# Mutations in a minibinder against a Lentilactobacillus HotDog ACOT-type domain-containing protein

Target sequence: MNNNQIQFGGRTLEILDANAGLSGVKFLPSQLSFVTAGYDHTQFLAPLTPGDISKCTSYVTGADKKAVEVFSKFEAYNKQMKETKLAFMSFCTLIVTNPLEDVQFPKLIPETAEEVYLVKNYQERLKKRRQELQENKEIVKHLNIE

Starting minibinder, 64 residues: MGEVAASARLDDSEDGDVRIEFELGRNSITVYIRLRGGTPRSRRRLRDAFRRAVALAAELLLRR

The predicted pose of the binder on its target:
Amino acid sequence: MNNNQIQFGGRTLEILDANAGLSGVKFLPSQLSFVTAGYDHTQFLAPLTPGDISKCTSYVTGADKKAVEVFSKFEAYNKQMKETKLAFMSFCTLIVTNPLEDVQFPKLIPETAEEVYLVKNYQERLKKRRQELQENKEIVKHLNIE
Amino acid sequence: MGEVAASARLDDSEDGDVRIEFELGRNSITVYIRLRGGTPRSRRRLRDAFRRAVALAAELLLRR
């Protein structure tokens, strides 16, 4: 195993986080502020090789009230093998921090089949995400916090 | 296909120049970057260049 593959995990998450944030900046009115509230469906799907040419693509896949969901995928192109691999993906939830009741979001207009699928299934992911947050509250009750 | 929103460039003698570009699609932002193992110095330089490119991209998006 090449140690560089292990070293790239944290770096790719940093890139994904920044790019997802920029997607939020692109989507939201410029006067609004937001923070990253969390990630889900984070999957490390393939190892990265040093020298791979990589791209991270992010776009908004849903929004309601003060929350925005951003999907990101990280692809790596290996020059020697002339292959592109999906290295990992994640959904990021951004939360608008301004003291507003609700945010008026731009209309989402998906164009590709991938975008259509992800936008269409947003509400199902949101429901599961809310369930996970409730489960986390129960876990927290059992943690030894010193 | 998309419009480049920001870029940064590093002179890396090992594989030539390294570029960090943010490309705007209608719905998406795509960043292109080469991941390197490298020395601590080369990783620091890449991280610094990436942070500058992110800041520039954010500034350009906020002006729209």

The site comprises the target's strand from G51 to V60, the neighbouring helix from R11 to K26, and a patch around E111 and E115. The binder's third strand pairs with the target strand, its helix lies against the target helix, and a loop reaches the patch.

All structures and binding changes here are computed predictions, with none measured in the laboratory. Each trial modifies the best design so far, and its mutations are kept only if predicted binding improves. Because they come in groups, explanations for individual mutations are inferences.

## Trial 1: S to T at position 28, R to P at 34, L to V at 35, V to R at 54

Set against the starting design, this variant has superior predicted binding, and all four mutations are carried forward. Binder T28 adds packing on target T57, while P34 removes a positive charge near target K79, probably easing repulsion. Binder V35 trades contact with target F74 for T49, P50 and D52, extending the backbone pairing to D52. Binder R54 still packs on target L22 and adds a hydrogen bond to the backbone of A18. These gains appear to outweigh losses elsewhere, including the bond from binder T30 to target T57.

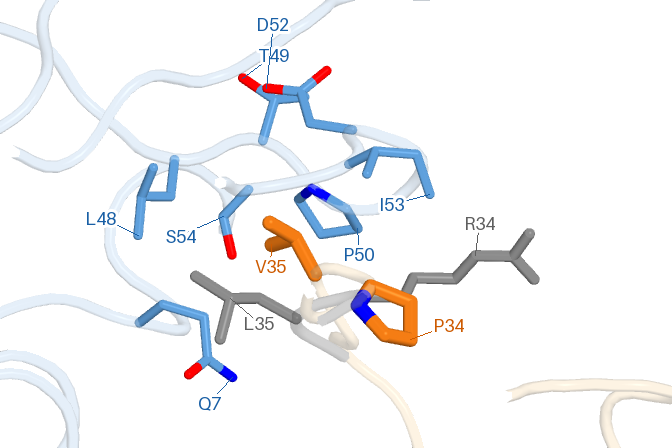
L to V at position 35 and R to P at 34 near target L48 to S54, with old side chains gray, new ones orange and target residues blue. The close-ups each come from a single predicted structure, whose polar contacts are dashed; the text counts only contacts that most of the models share.

## Trial 2: F to L at position 22, I to A at 33, G to N at 37, R to K at 54

Modelled binding drops sharply. The smaller binder residues L22 and A33 give up most or all of the packing on target L22 and I15, respectively, and K54 loses the bond to target A18. Binder N37 gains contact with target P50, but backbone pairing probably cannot compensate for the lost hydrophobic cover.

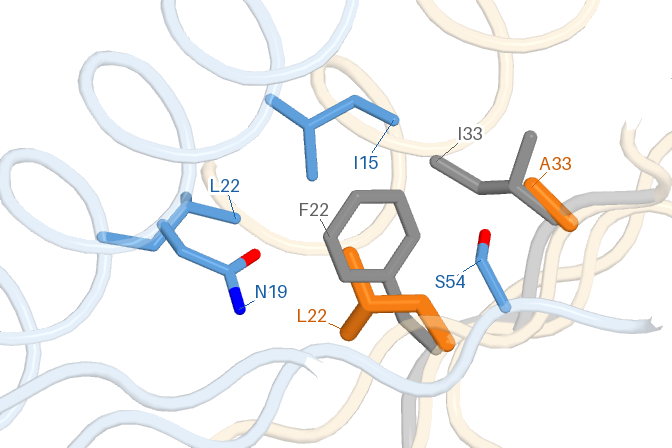
I to A at position 33 and F to L at 22, with target I15, N19 and L22.

## Trial 3: R to T at position 9, E to V at 21, R to P at 36, A to L at 58

The model suggests that these mutations leave the interface about as strong as before, so they are not kept. Binder positions 9 and 21 have no stable target contact in either form. Binder P36 picks up target F8, and L58 reaches target L22 and V25. The contacts do not explain why this extra packing brings no gain.

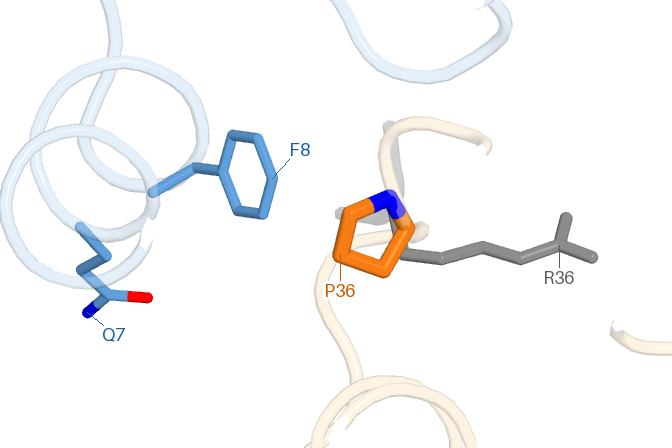
R to P at position 36, with target Q7 and F8.

## Trial 4: R to Y at position 36, F to M at 50, R to K at 51, R to K at 54

For this binder, the combination hinders predicted binding. Binder M50 keeps target I15 but loses A18, K51 loses the salt bridge to target E14, and K54 lacks the bond to target A18. Binder Y36 only grazes the target. Lysine preserves charge, but its shorter reach and fewer hydrogen-bond donors may suit this helix less well.

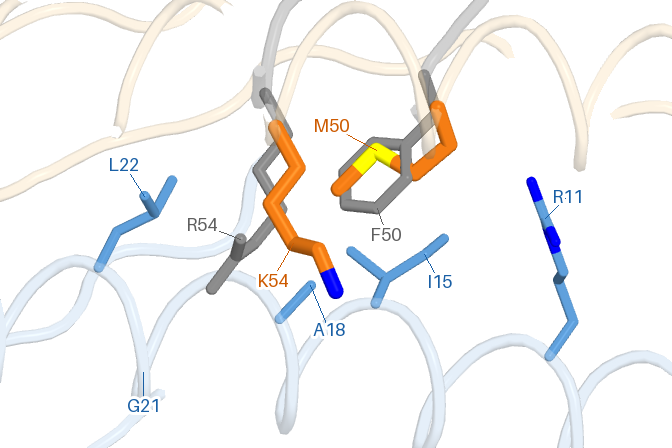
R to K at position 54 and F to M at 50, with target I15, A18 and L22.

## Trial 5: G to F at position 37, R to D at 43, R to I at 54, L to F at 61

Against the best design so far, predicted binding is far inferior. Several contacts look favorable: binder D43 turns a like-charge pairing with target R11 into a salt bridge, F37 packs on target Q5 and P50, and F61 adds target L22. However, binder I54 cannot make the side-chain bond to target A18, and G25 loses its backbone bond to target K26. These losses may contribute, though they do not clearly explain so large a drop.

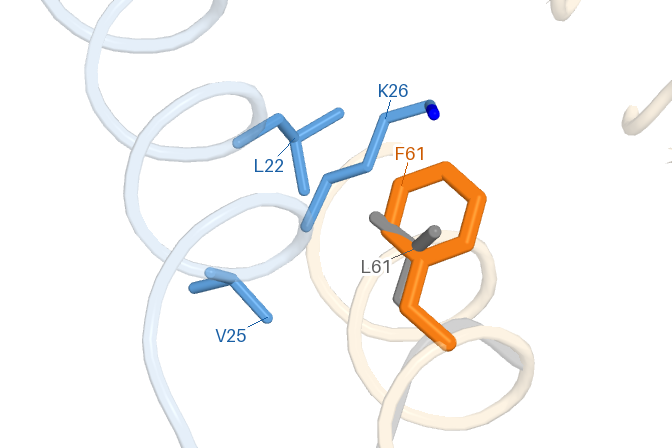
L to F at position 61, with target L22, V25 and K26.

## Trial 6: F to T at position 22, V to W at 31, G to V at 37, R to L at 43

Computed binding falls steeply, and the binder cannot be placed reliably, leaving only the earlier contacts to interpret. Binder V31 sits in the paired strand against target C56, where tryptophan may be too bulky. Threonine also offers much less surface to target L22 than binder F22 does.

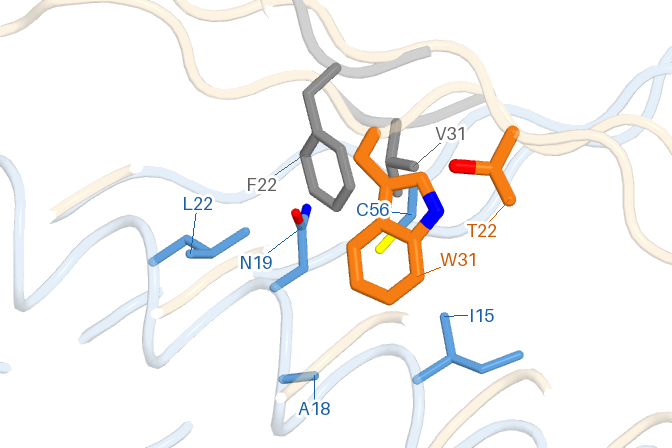
V to W at position 31 and F to T at 22, with target N19, L22 and C56.

## Trial 7: T to M at position 28, V to T at 35, R to A at 43, A to V at 57

These mutations greatly weaken the modelled interface, and no dependable complex emerges. Binder T28 previously lies on target T57 and Y59, and V35 on target L48 and P50. A long methionine at the first site or a polar threonine at the second could disturb the ends of the strand pairing.

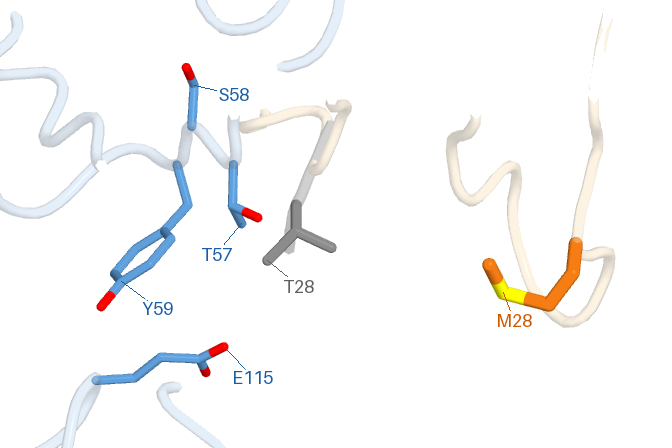
T to M at position 28, overlaid on the earlier design's pose, with target T57 and Y59.

## Trial 8: N to W at position 27, I to H at 33, G to F at 37, R to Y at 51

This set severely hinders predicted binding and leaves the binder's position uncertain. Tryptophan is unlikely to reproduce the hydrogen bonds from binder N27 to target E115 and the I109 backbone. Histidine puts a polar ring where binder I33 covers target I15, and Y51 cannot form the salt bridge to target E14.

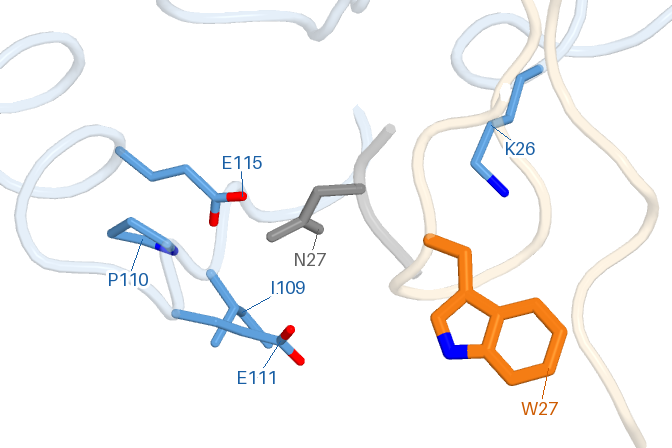
N to W at position 27, overlaid on the earlier design's pose, with target I109 and E115.

## Trial 9: F to A at position 22, Y to W at 32, R to A at 47, R to N at 51

The variant is far inferior to the best design so far in predicted binding, with no reliable placement. It removes the binder ring covering target L22 and both arginines near target E14, while enlarging the ring beside target K55. Lost packing and charge pairing are plausible causes.

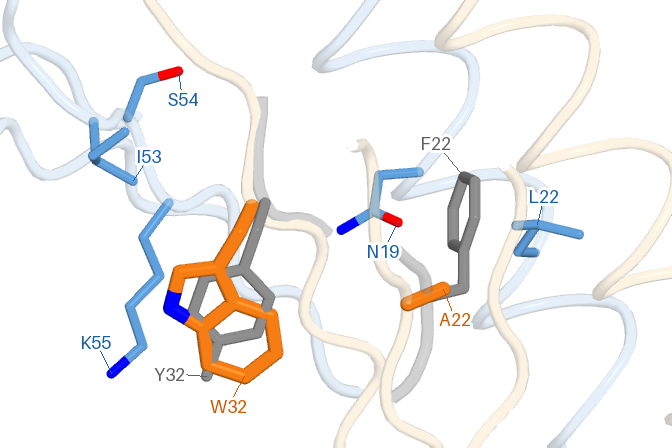
Y to W at position 32 and F to A at 22, with target L22 and K55.

## Trial 10: F to I at position 22, R to K at 26, I to L at 29, L to E at 61

Binding drops sharply in the model. Binder K26 preserves the salt bridge to target E111, but packing thins elsewhere. Binder I22 hardly reaches target L22, L29 loses target S23 and K26, and E61 loses target V25 without forming a salt bridge to K26. Poorer coverage of the target helix is the likely cost.

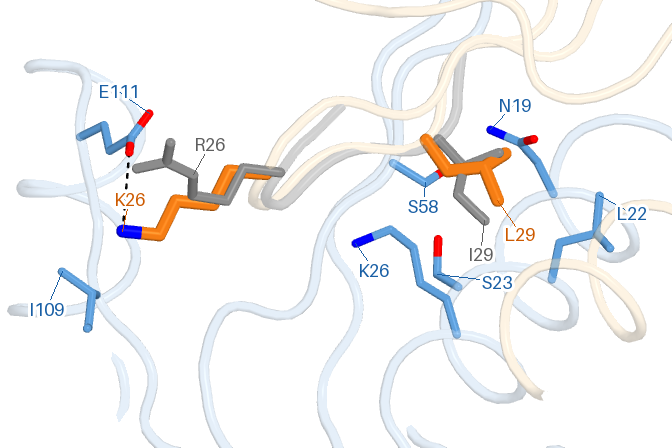
I to L at position 29 and R to K at 26, with target L22, S23, K26 and E111.

## Trial 11: R to E at position 26, T to I at 30, V to F at 35, L to Y at 61

The model predicts a much weaker interface and gives no trustworthy arrangement. Binder E26 would confront target E111 with a like charge in place of a salt bridge. Larger rings at binder positions 35 and 61 might also crowd the target near P50 and V25, respectively.

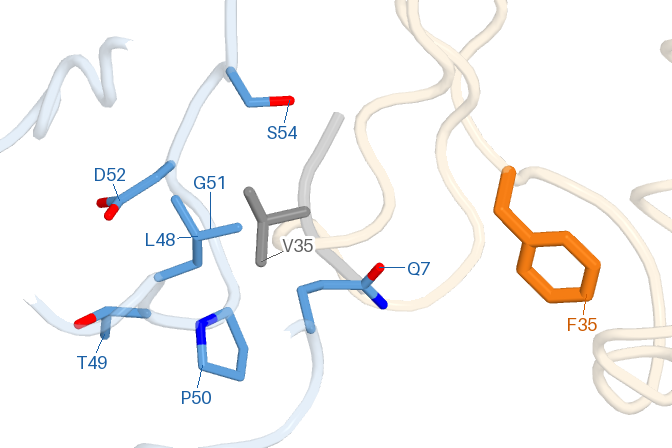
V to F at position 35, overlaid on the earlier design's pose, with target L48 to D52.

## Trial 12: Y to E at position 32, P to E at 34, V to L at 35, G to N at 37

These mutations are roughly neutral for predicted binding and are not kept. Binder E34 forms a salt bridge with target K79, and both new glutamates pack on target I53. Meanwhile, binder E32 gives up target K55, and L35 loses the packing and backbone bonds of valine. Gains and losses may cancel, suggesting some latitude at this end of the strand.

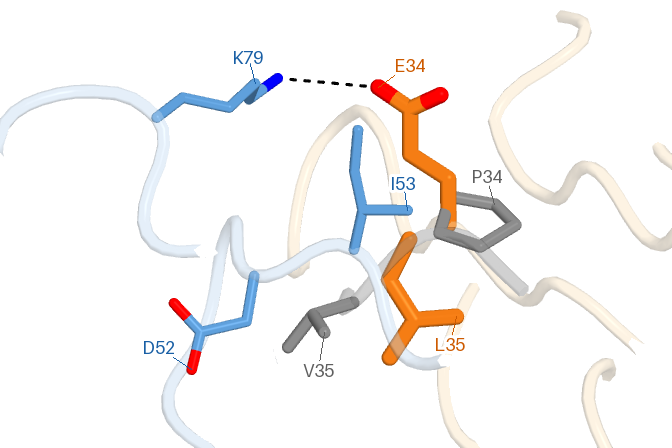
V to L at position 35 and P to E at 34, with target D52, I53 and K79 and the old binder overlaid on the new pose.

## Trial 13: G to E at position 25, I to V at 29, F to M at 50, R to K at 64

Compared with the best design so far, predicted binding is much poorer, and the binding geometry is unresolved. Binder G25 bonds to target K26 through its backbone, perhaps in a turn that needs glycine's flexibility. Binder V29 and M50 could also reduce packing on the target helix.

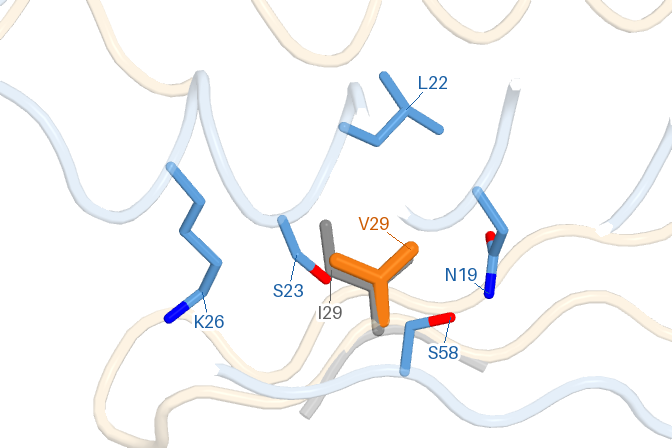
I to V at position 29, with target L22, S23 and K26.

## Trial 14: R to T at position 9, Y to T at 32, R to E at 43, R to V at 54

Modelled binding falls a long way, with no credible complex. Binder V54 cannot make arginine's bond to target A18, although the starting design is placed with valine there. Binder T32 removes the ring against target K55, and E43 brings no evident rescue despite complementing target R11. The cause remains unclear.

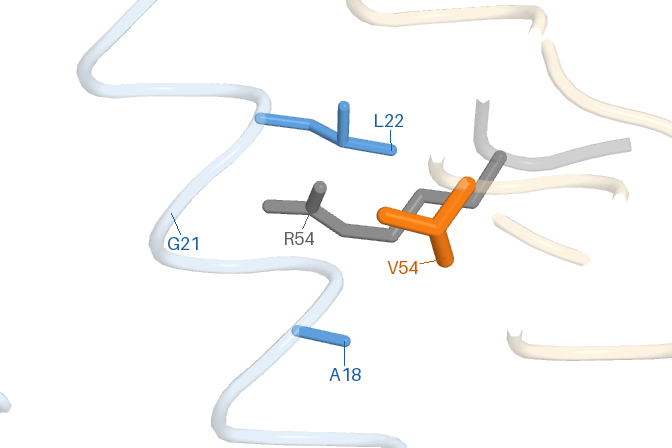
R to V at position 54, with target A18, G21 and L22.

## Trial 15: A to I at position 8, A to V at 57, A to L at 58, L to A at 60

The model indicates that these mutations strengthen the interface, and all four are carried forward. Binder V57 packs on target L22, and L58 on target L22 and V25, filling hydrophobic space that the alanines scarcely reach. Binder T30 also regains its bond to target T57. Binder positions 8 and 60 make no stable target contact but could affect the fold. Neither V57 nor L58 improves predicted binding in its earlier combination, so context appears to matter.

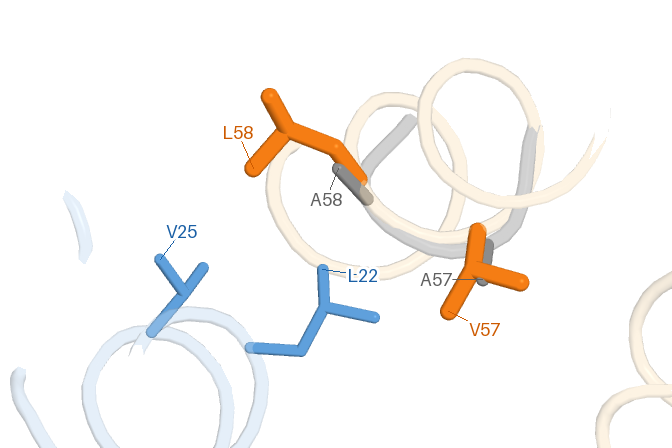
A to L at position 58 and A to V at 57, with target L22 and V25.

## Trial 16: R to E at position 26, Y to E at 32, L to M at 61, L to S at 62

For this binder, the set strongly hinders predicted binding, and placement becomes unreliable. Binder E26 again reverses the charge facing target E111. Binder M61 and S62 replace two leucines covering target V25, and the small, polar serine probably leaves that surface more exposed.

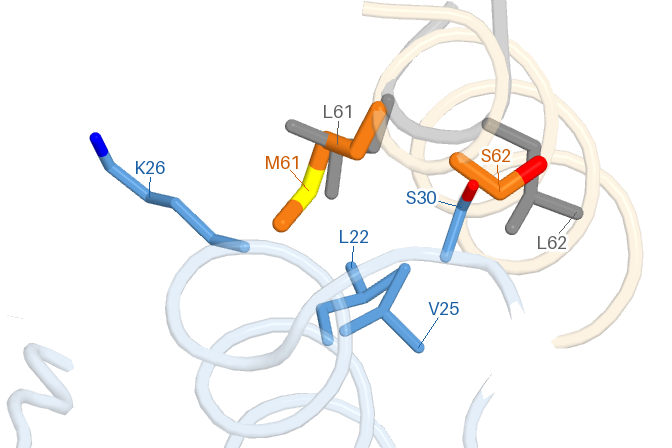
L to M at position 61 and L to S at 62, overlaid on the earlier design's pose, with target L22, V25 and K26.

## Trial 17: R to K at position 26, V to L at 35, L to I at 62, R to K at 64

Predicted binding is far inferior to that of the best design so far, and no convincing complex forms. All four mutations are conservative. Binder K26 retains its salt bridge in trial 10, and L35 is tolerated in trial 12, albeit alongside E34. The earlier contacts offer no clear explanation.

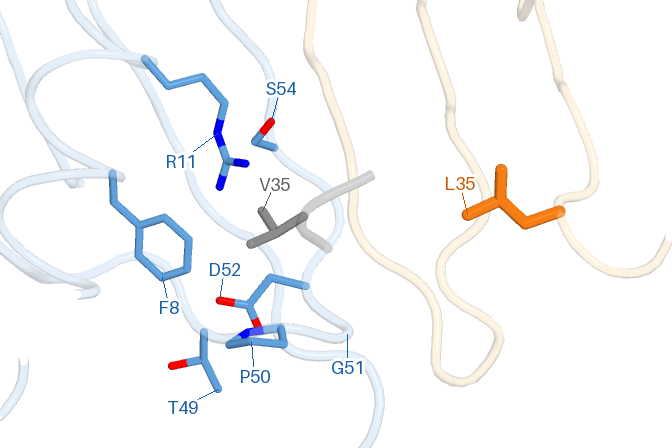
V to L at position 35, overlaid on the earlier design's pose, with target T49 to D52.

## Trial 18: N to D at position 27, Y to D at 32, R to T at 43, F to S at 50

Computed binding drops heavily, and the binder's location is uncertain. Binder D27 loses asparagine's hydrogen-bond donor and brings negative charge near target E115. Binder S50 would also uncover target I15 and A18. Either could plausibly destabilize the complex.

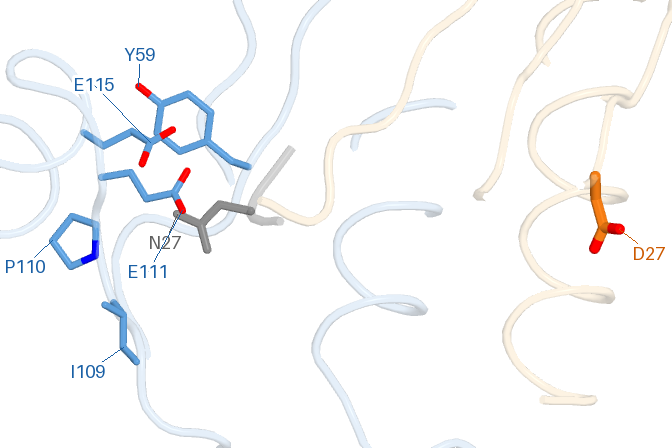
N to D at position 27, overlaid on the earlier design's pose, with target I109, E111 and E115.

## The final design and what the target favors

The best design overall combines the mutations of trials 1 and 15. It is predicted to bind better than the starting design, with a confidently modelled interface.

Final sequence: MGEVAASIRLDDSEDGDVRIEFELGRNTITVYIPVRGGTPRSRRRLRDAFRRARALVLEALLRR

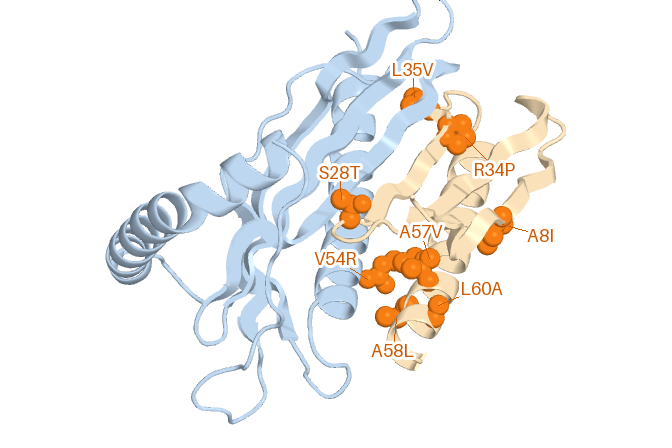
The whole final complex, with the target pale blue, the binder pale orange and side chains that differ from the start as orange spheres.

The predictions favor a binder strand that pairs with target G51 to S58, with compact, branched hydrophobic residues at binder positions 29, 31, 33 and 35. They also favor broad hydrophobic cover of the target helix: binder F50 and I33 over target I15, and binder F22, V57, L58, L61 and L62 around target L22 and V25.

The favored polar contacts join binder R26 to target E111, binder N27 to target I109 and E115, binder R51 to target E14, and binder R54 to the target A18 backbone.

The predictions argue against acidic residues at binder positions 26 and 27, smaller side chains at 22, 33 and 50, and bulky rings at 31, 35 and 61. Every variant replacing binder R43 also fares much worse in the model, despite that residue's proximity to target R11. Since no mutation is tested alone, these preferences remain provisional.